A phenylalanine set in a strand, among isoleucines and serines, marks the site considered here on a HotDog ACOT-type domain-containing protein from Bacteroidota. Every structure and outcome described is predicted, and none rests on a binding measurement.

The target sequence is: MLIEAEIEERKSKAITSVFKVVFPDTTNHHNTMFGGRVIMMMTETAFMTATRFCRKNFVIVSSDKIDFSKPIPAGSLVEMVGEVESIGNTSIRIRVNVYREKMREDERIQVVTGVFTLVALDDNFKPISILD

The starting design, an 88-residue minibinder, is: RIKMEFKVKPEKKLDFLVINRLIVNILELAMNIFEGDYPDKFEFEMEILGFPLKVKAERKGNKLKVKGEIEKGGLKLEVEVEIKDEDQ

Co-folded model of the target and the binder:
């Protein structure tokens, strides 16, 4: 059994940042990061965050509406931040926020956000408790 | 402004990293279909990471629905993706 203070410490330690440079030779015809690449990295970030919170086997089972609010131009510095949003009995919700920065300016803008739901499973694919 | 959501139904004991990798690749494929120049309705089969994948895609107006299904050796995986361009 985990107490509330221990849960908050584990949430803090699970925070995951992934950094990427968007090089011009990796962009689409609009000179922006491919949306497929963005979703791939967000989903991997969510998986890493859940695993770092609790070392159980997780499967990504759904998302809330993922909001791609702004494109990510070539030359951007990208940071994807995964954080535990909530913890259910057998499921965990991870918010992934994507930020872009320009190389020569101090501006940091949130450009994508989404919440991913992952389920902890045993070796027989039966849901198991996250906080036991 | 693009919105995406998905649901997954996994039913097989397999390496969890492999299952999640399959899911991630199907999501990437769905977004690539959305961003690409494809017919409004189509289906095909392909191989992904050694697994046979059936894909059905349908675009109606500003919305794309993609369904990916894998069934091999006791693995049953279904991913349904909806992508919408709300700027229209």
């Amino acid at each position: 059994m985990l107490i509330e203070a221990e849960i908050e410490e584990r949430k803090s330690k699970a925070i995951t940042s992934v950094f990427k440079v968007v090089f011009p030779d990796t962009t689409n015809h609009h000179n922006t990061m491919f949306g497929g690449r963005v979703i791939m990295m967000m989903t991997e970030t969510a998986f890493m965050t859940a695993t770092r919170f609790c070392r159980k086997n997780f499967v990504i089972v759904s998302s809330d509406k993922i909001d791609f609010s702004k494109p990510i131009p070539a030359g951007s510095l990208v940071e994807m931040v995964g954080e535990v949003e909530s913890i259910g009995n057998t499921s965990i919700r991870i918010r992934v926020n994507v930020y872009r920065e320009k190389m020569r300016e101090d501006e940091r803008i949130q450009v994508v956000t989404g919440v991913f739901t992952l389920v902890a499973l045993d070796d027989n694919f039966k849901p198991i408790s996250i906080l036991d | 402004r693009i919105k995406m959501e998905f649901k997954v139904k996994p039913e097989k004991k397999l390496d969890f990293l492999v299952i999640n990798r399959l899911i991630v690749n199907i999501l990437e494929l769905a977004m690539n279909i959305f961003e690409g120049d494809y017919p409004d309705k189509f289906e095909f089969e392909m191989e992904i990471l050694g697994f046979p994948l059936k894909v059905k895609a349908e675009r109606k107006g500003n919305k794309l629905k993609v369904k990916g299904e894998i069934e091999k050796g006791g693995l049953k995986l279904e991913v349904e993706v909806e992508i919408k361009d709300e700027d229209q």

That phenylalanine is the target's F116. The binder's first strand pairs with the target backbone from V61 to F68, while its first helix runs from the target's F125 loop to the helix beginning at G35. Each variant is made from, and compared with, the best design so far, called the working design. Residues belong to the binder unless assigned to the target.

The first variant combines F16T and V24A in the helix. F16 rests against target N57, V59, L121 and F125, and V24 against target M40 and T43. The pair comes out ahead in the prediction and becomes the working design. T16 keeps only target N57 and V59, and A24 hardly reaches its neighbors, but M4 gains target I66 and L27 gains target I39. Smaller side chains may let the binder settle closer elsewhere.

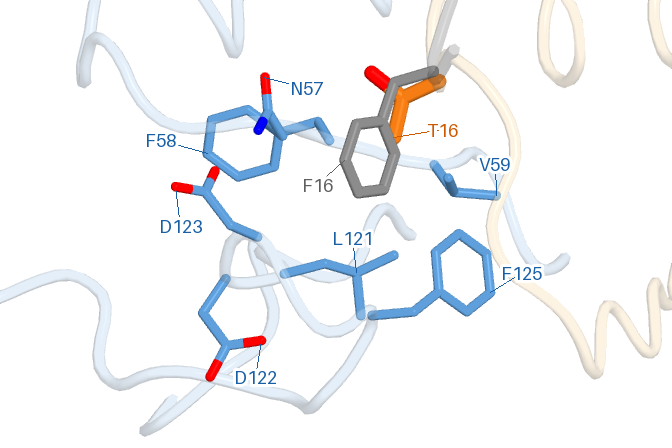
F16T near target N57, V59, L121 and F125, with the old side chain in gray, the new in orange and target residues in blue. Each close-up shows one of several predicted models, with close polar atoms joined by dashes; some don't hold up in repeat predictions, and the text doesn't count them.

F6R and I23L come next. F6 lies among target I60, S62, S63 and F116 and hydrogen-bonds to S63 through its backbone, whereas I23 only grazes target V59 and I60. Predicted binding is greatly reduced. No reliable bound arrangement emerges, plausibly because a charge is costly to bury in this largely nonpolar pocket, although I23L may contribute.

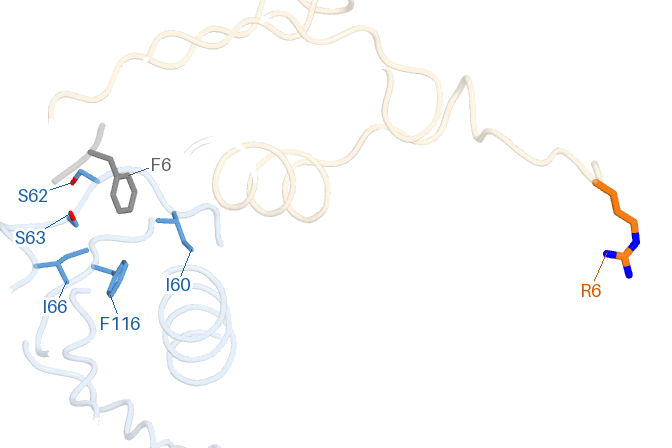
F6R, laid onto the earlier design's pose, with target I60, S62, S63 and F116.

F6Y, made alone, adds a hydroxyl to the same ring beside target I60 and F116. This variant ranks lower. Tyrosine keeps the ring's neighbors and adds target V61, but some hydrogen bonding to target S63 is lost, and R1 and K3 pack less against the target. The pocket probably accommodates the polar tip poorly.

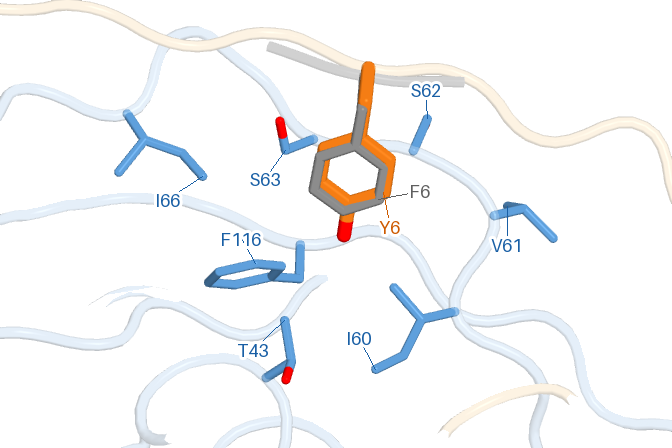
F6Y among target I60, V61, S63 and F116.

A24Y and E28L alter an alanine that skims target M40 and T43 and a glutamate lying on target G36 and M40. Together they are predicted to be harmful. L28 keeps the same partners, while Y24 reaches target T43, E44 and I60. The large ring may crowd the helix, or leucine may suit position 28 less well than a polar residue.

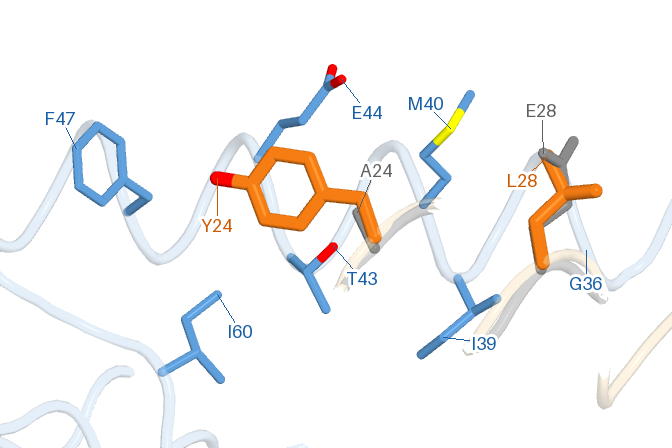
E28L and A24Y with target G36, M40, T43, E44 and I60.

R1L and M4Y change the start of the chain. R1 contacts target S69 and forms a salt bridge with target D67, while M4 touches target I39 and I66 and pairs with the latter's backbone. The variant falls behind in the prediction. L1 now meets target K65, Y4 meets target S62, and the backbone bonds to target I66 and F68 disappear, suggesting that the strand has slipped out of register.

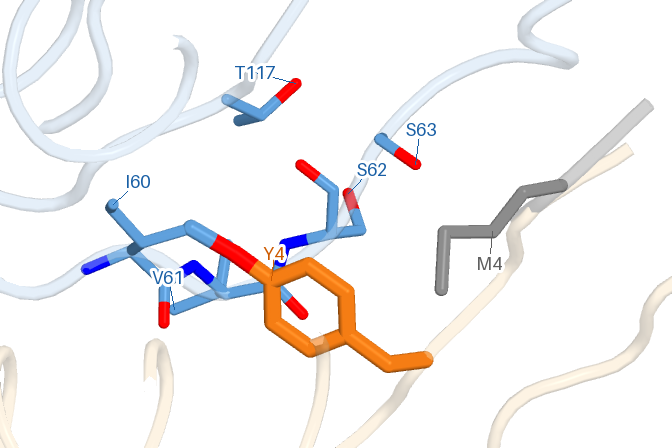
M4Y near target S62 and S63, with the old binder laid onto the new pose.

K3T is paired with L75F. K3 makes a salt bridge with target D67, and L75, in the fifth strand, has no lasting target contact. Predicted binding is improved, and both changes are carried forward. T3 lies against target K65, F75 stays off the interface, and F6 gains target I66, though R1 and I2 lose some packing. Threonine's preference for strands may steady the pairing, or F75 may firm up the binder's fold.

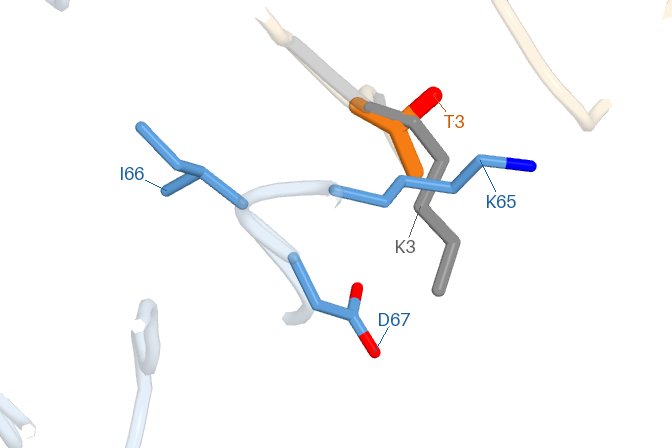
K3T beside target K65, I66 and D67.

M4R puts a charge where methionine meets target I39 and I66. It ranks far lower. The binder shifts, with R4 pairing with the backbone of target V61, and the links from R1 to target D67 and from I2 to target F68 break. Arginine appears to be incompatible with the hydrophobic patch that methionine covers.

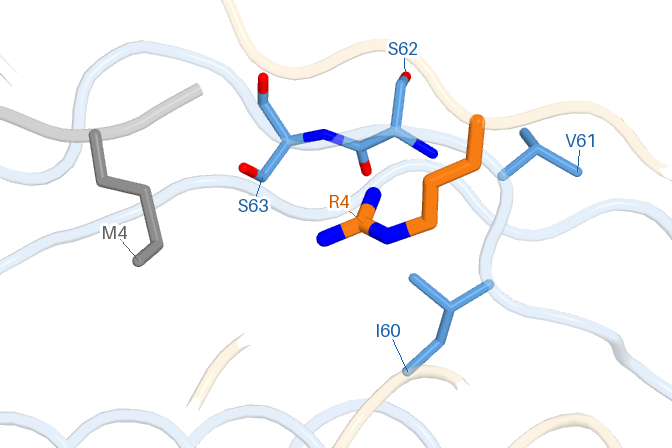
M4R near target I60, V61 and S62, with the old binder laid onto the new pose.

T16F and E69K restore phenylalanine where threonine touches target N57 and V59, and reverse a charge away from the interface. The combination is predicted to be harmful. F16 regains target L121 and F125, K69 makes no steady contact, and K13 loses a hydrogen bond to the backbone of target D123. As in the first variant, the smaller residue seems preferable at position 16, though neither comparison isolates it.

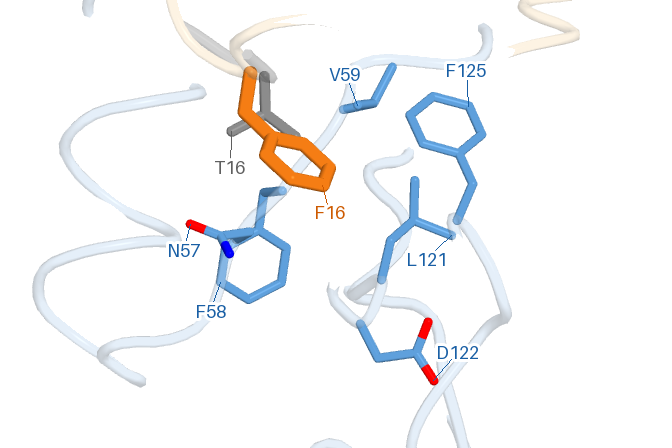
T16F with target N57, V59, L121 and F125.

F6L and A24G trim the ring lodged among target I60, I66 and F116 and the alanine close to target M40 and T43. The variant comes out far behind in the prediction. L6 retains only target S62, without the hydrogen bonds to target S63, and G24 remains marginal. Leucine probably underfills the pocket, and glycine may also destabilize the helix.

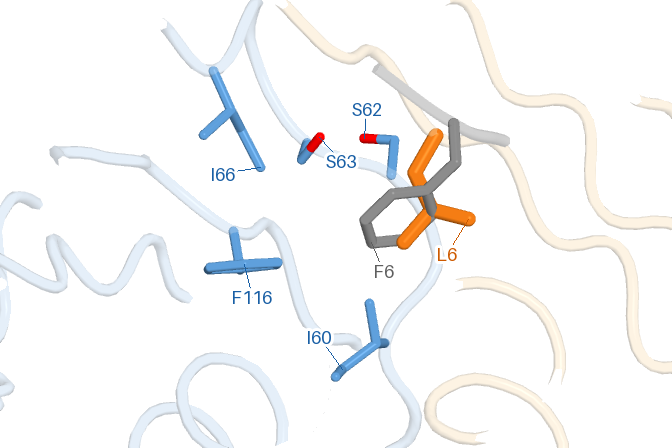
F6L with target I60, S62, I66 and F116.

In K7I with L27Y, the original lysine brushes target V61 and S62, and the leucine sits on target I39. Predicted binding is sharply reduced. I7 makes little contact and Y27 extends to target T43, while M4 loses its packing with target I66 and F6 its hydrogen bonds to target S63. The tyrosine may act as a wedge that lifts the strand.

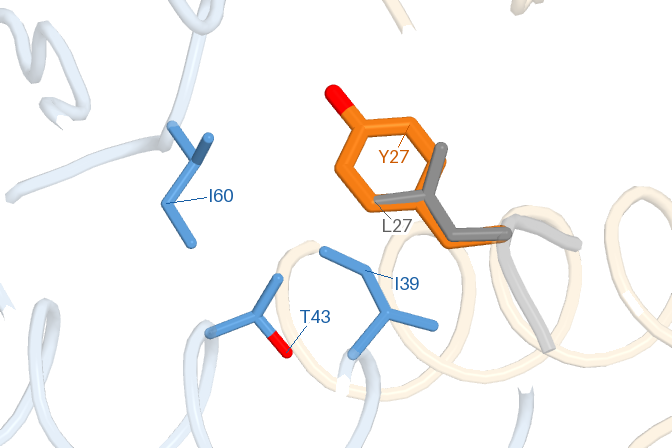
L27Y near target I39, T43 and I60.

K7S and V8Y change the same lysine and its neighbor, which holds target V61 through both side chain and backbone. This pair ranks much lower. S7 has no stable contact, Y8 moves to target F125, and the displaced binder loses its links to target D67 and F68. A tyrosine is probably too large for the space beside target V61.

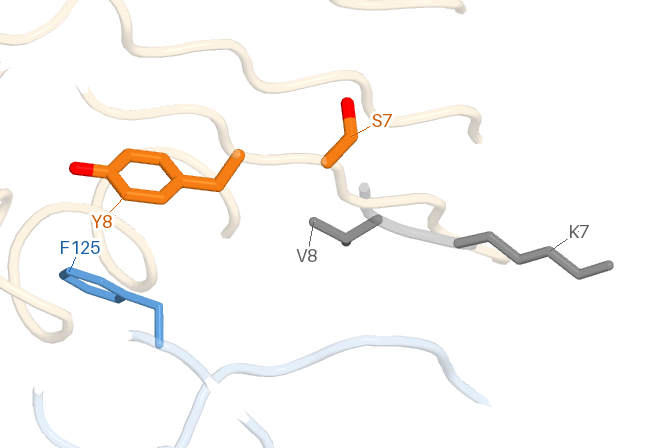
V8Y and K7S with target F125, the old binder laid onto the new pose.

M4F places an aromatic ring where methionine contacts target I39 and I66. Predicted binding is reduced. F4 keeps those contacts and the backbone pairing and adds target F68, but F6 loses target I66. The rigid ring may compete with F6 for space that flexible methionine can share.

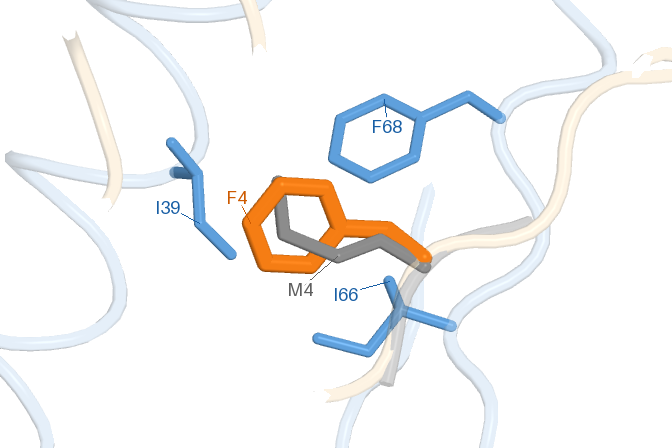
M4F among target I39, I66 and F68.

E28K and E35D replace two helix glutamates, the first lying on target G36 and M40 and the second hydrogen-bonded to the backbone of target G35. They are predicted to be harmless but bring no gain, so the working design stands. K28 keeps the same contacts, and the shorter D35 loses the bond. Neither that bond nor the charge at position 28 seems decisive, unless the effects cancel.

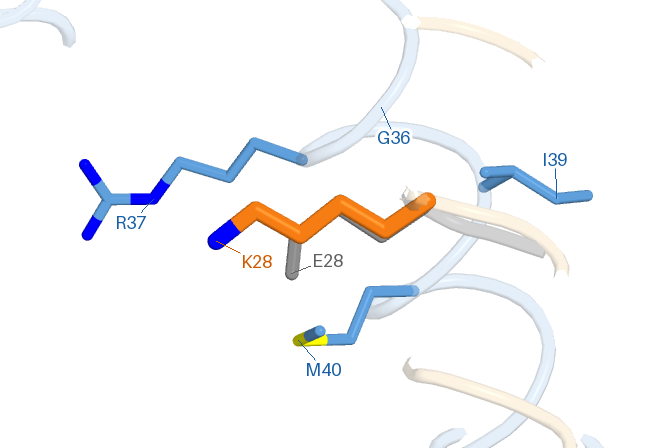
E28K beside target G36, R37 and M40.

E35D then appears with N32R, which replaces an asparagine in faint contact with target G36. The variant ranks lower. R32 only skims target F34, and D35 has no steady partner. Since E35D is tolerated alongside E28K, arginine or the combination is the likelier cause, but the contacts do not show why.

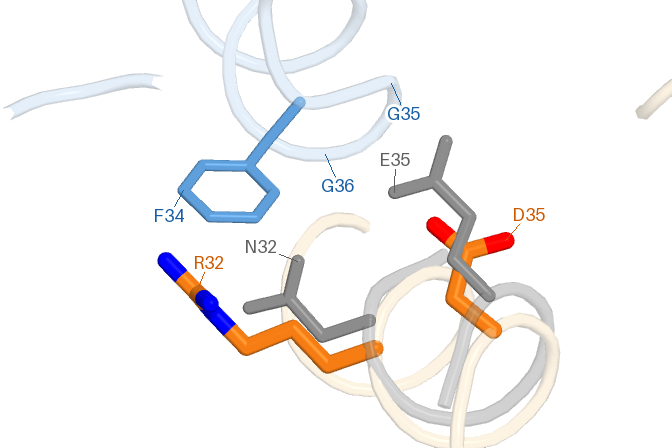
E35D and N32R near target F34, G35 and G36.

K12G removes a side chain that scarcely reaches target F125, in the loop between strand and helix. It is predicted to be helpful and joins the working design. G12 itself makes little contact, but K13 trades its hydrogen bond to target D123 for one to target N124, V8 gains target I60, and I2 again packs against target F68. Glycine's backbone freedom may let the loop and strand seat more comfortably.

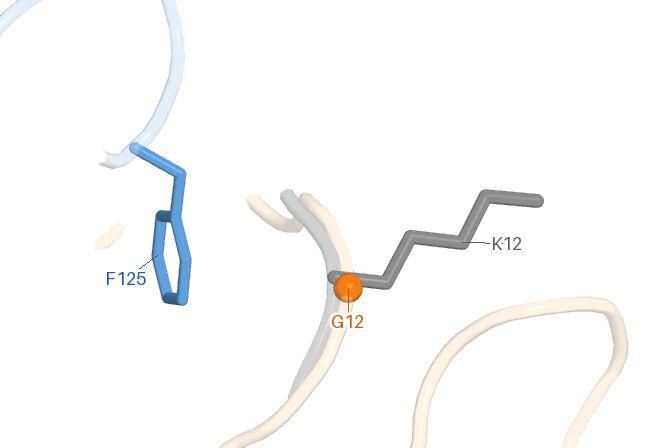
K12G beside target F125.

F6E substitutes an acid for the ring that contacts target I60, I66 and F116. The change is predicted to be very harmful. E6 hydrogen-bonds to target S63 and touches target S62 but loses all three hydrophobic partners. Polar bonds apparently cannot repay the lost packing and the cost of burying a charge.

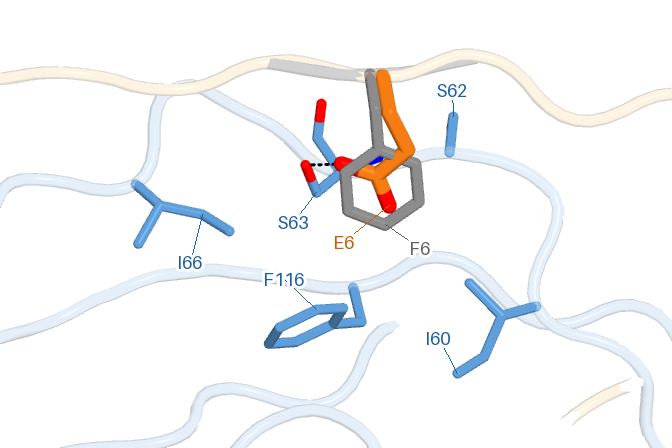
F6E with target I60, S63, I66 and F116.

E28N and M31F concern the glutamate on target G36 and M40 and a methionine on target G35, G36 and F68. Predicted binding is essentially unchanged, and neither is kept. Both new residues retain the old partners, with minor packing changes elsewhere, which suggests some latitude along this part of the helix.

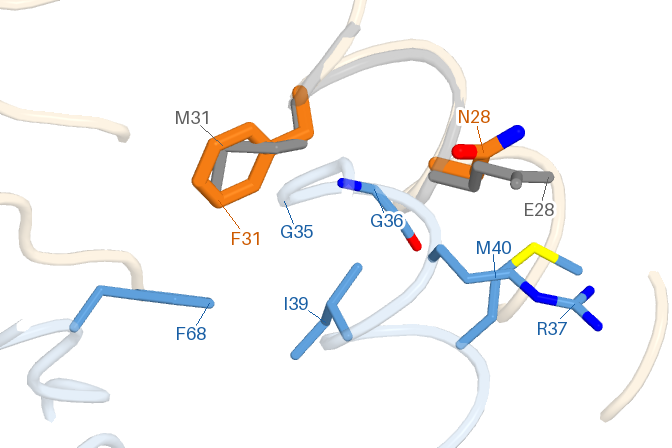
M31F and E28N with target G35, G36, M40 and F68.

L17I exchanges the leucine against target F47 for its isomer. The variant ranks about level with the working design and is not adopted. I17 touches the same ring, so either branched hydrophobic side chain seems adequate.

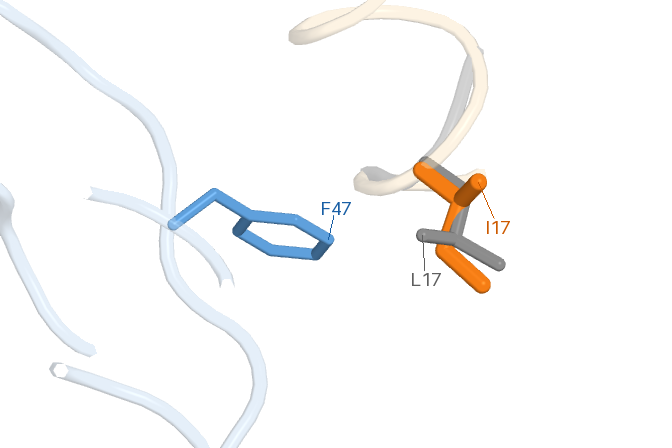
L17I beside target F47.

The best design overall carries K3T, K12G, F16T, V24A and L75F. It ranks far higher than the start, and its interface is predicted with confidence.

Its sequence is: RITMEFKVKPEGKLDTLVINRLIANILELAMNIFEGDYPDKFEFEMEILGFPLKVKAERKGNKLKVKGEIEKGGFKLEVEVEIKDEDQ

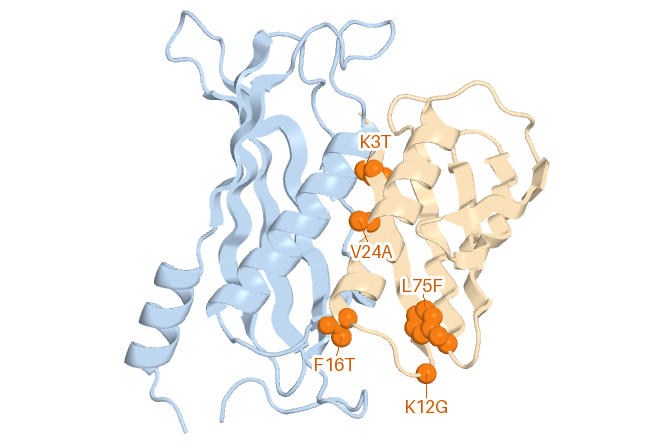
The whole final complex, with the target in pale blue, the binder in pale orange and side chains that differ from the start as orange spheres.

The predictions favor a binder whose strand stays in register, with positions 2, 4, 6 and 8 paired to the backbone of target F68, I66, S63 and V61. Among the residues tried, position 6 is best served by phenylalanine against target I60, I66 and F116, position 4 by flexible, nonpolar methionine, and position 8 by compact valine. Glycine is favored at loop position 12. Threonine at 3 and 16, alanine at 24 and phenylalanine at 75 also belong to higher-ranking designs, though each enters with a partner change.

Along the helix, the favored arrangement has leucine or isoleucine at 17 against target F47, leucine at 27 against target I39, and N20, never varied here, bonded to the backbone of target F58 and I60. Position 28 appears to accept several polar residues, and position 31 either methionine or phenylalanine. The predictions argue against charge at 4 or 6, against aromatic rings at 4 and, less certainly, against them at 8, 16, 24 and 27. On this target, extra contacts from a larger side chain seem to be worth less than an undisturbed strand pairing.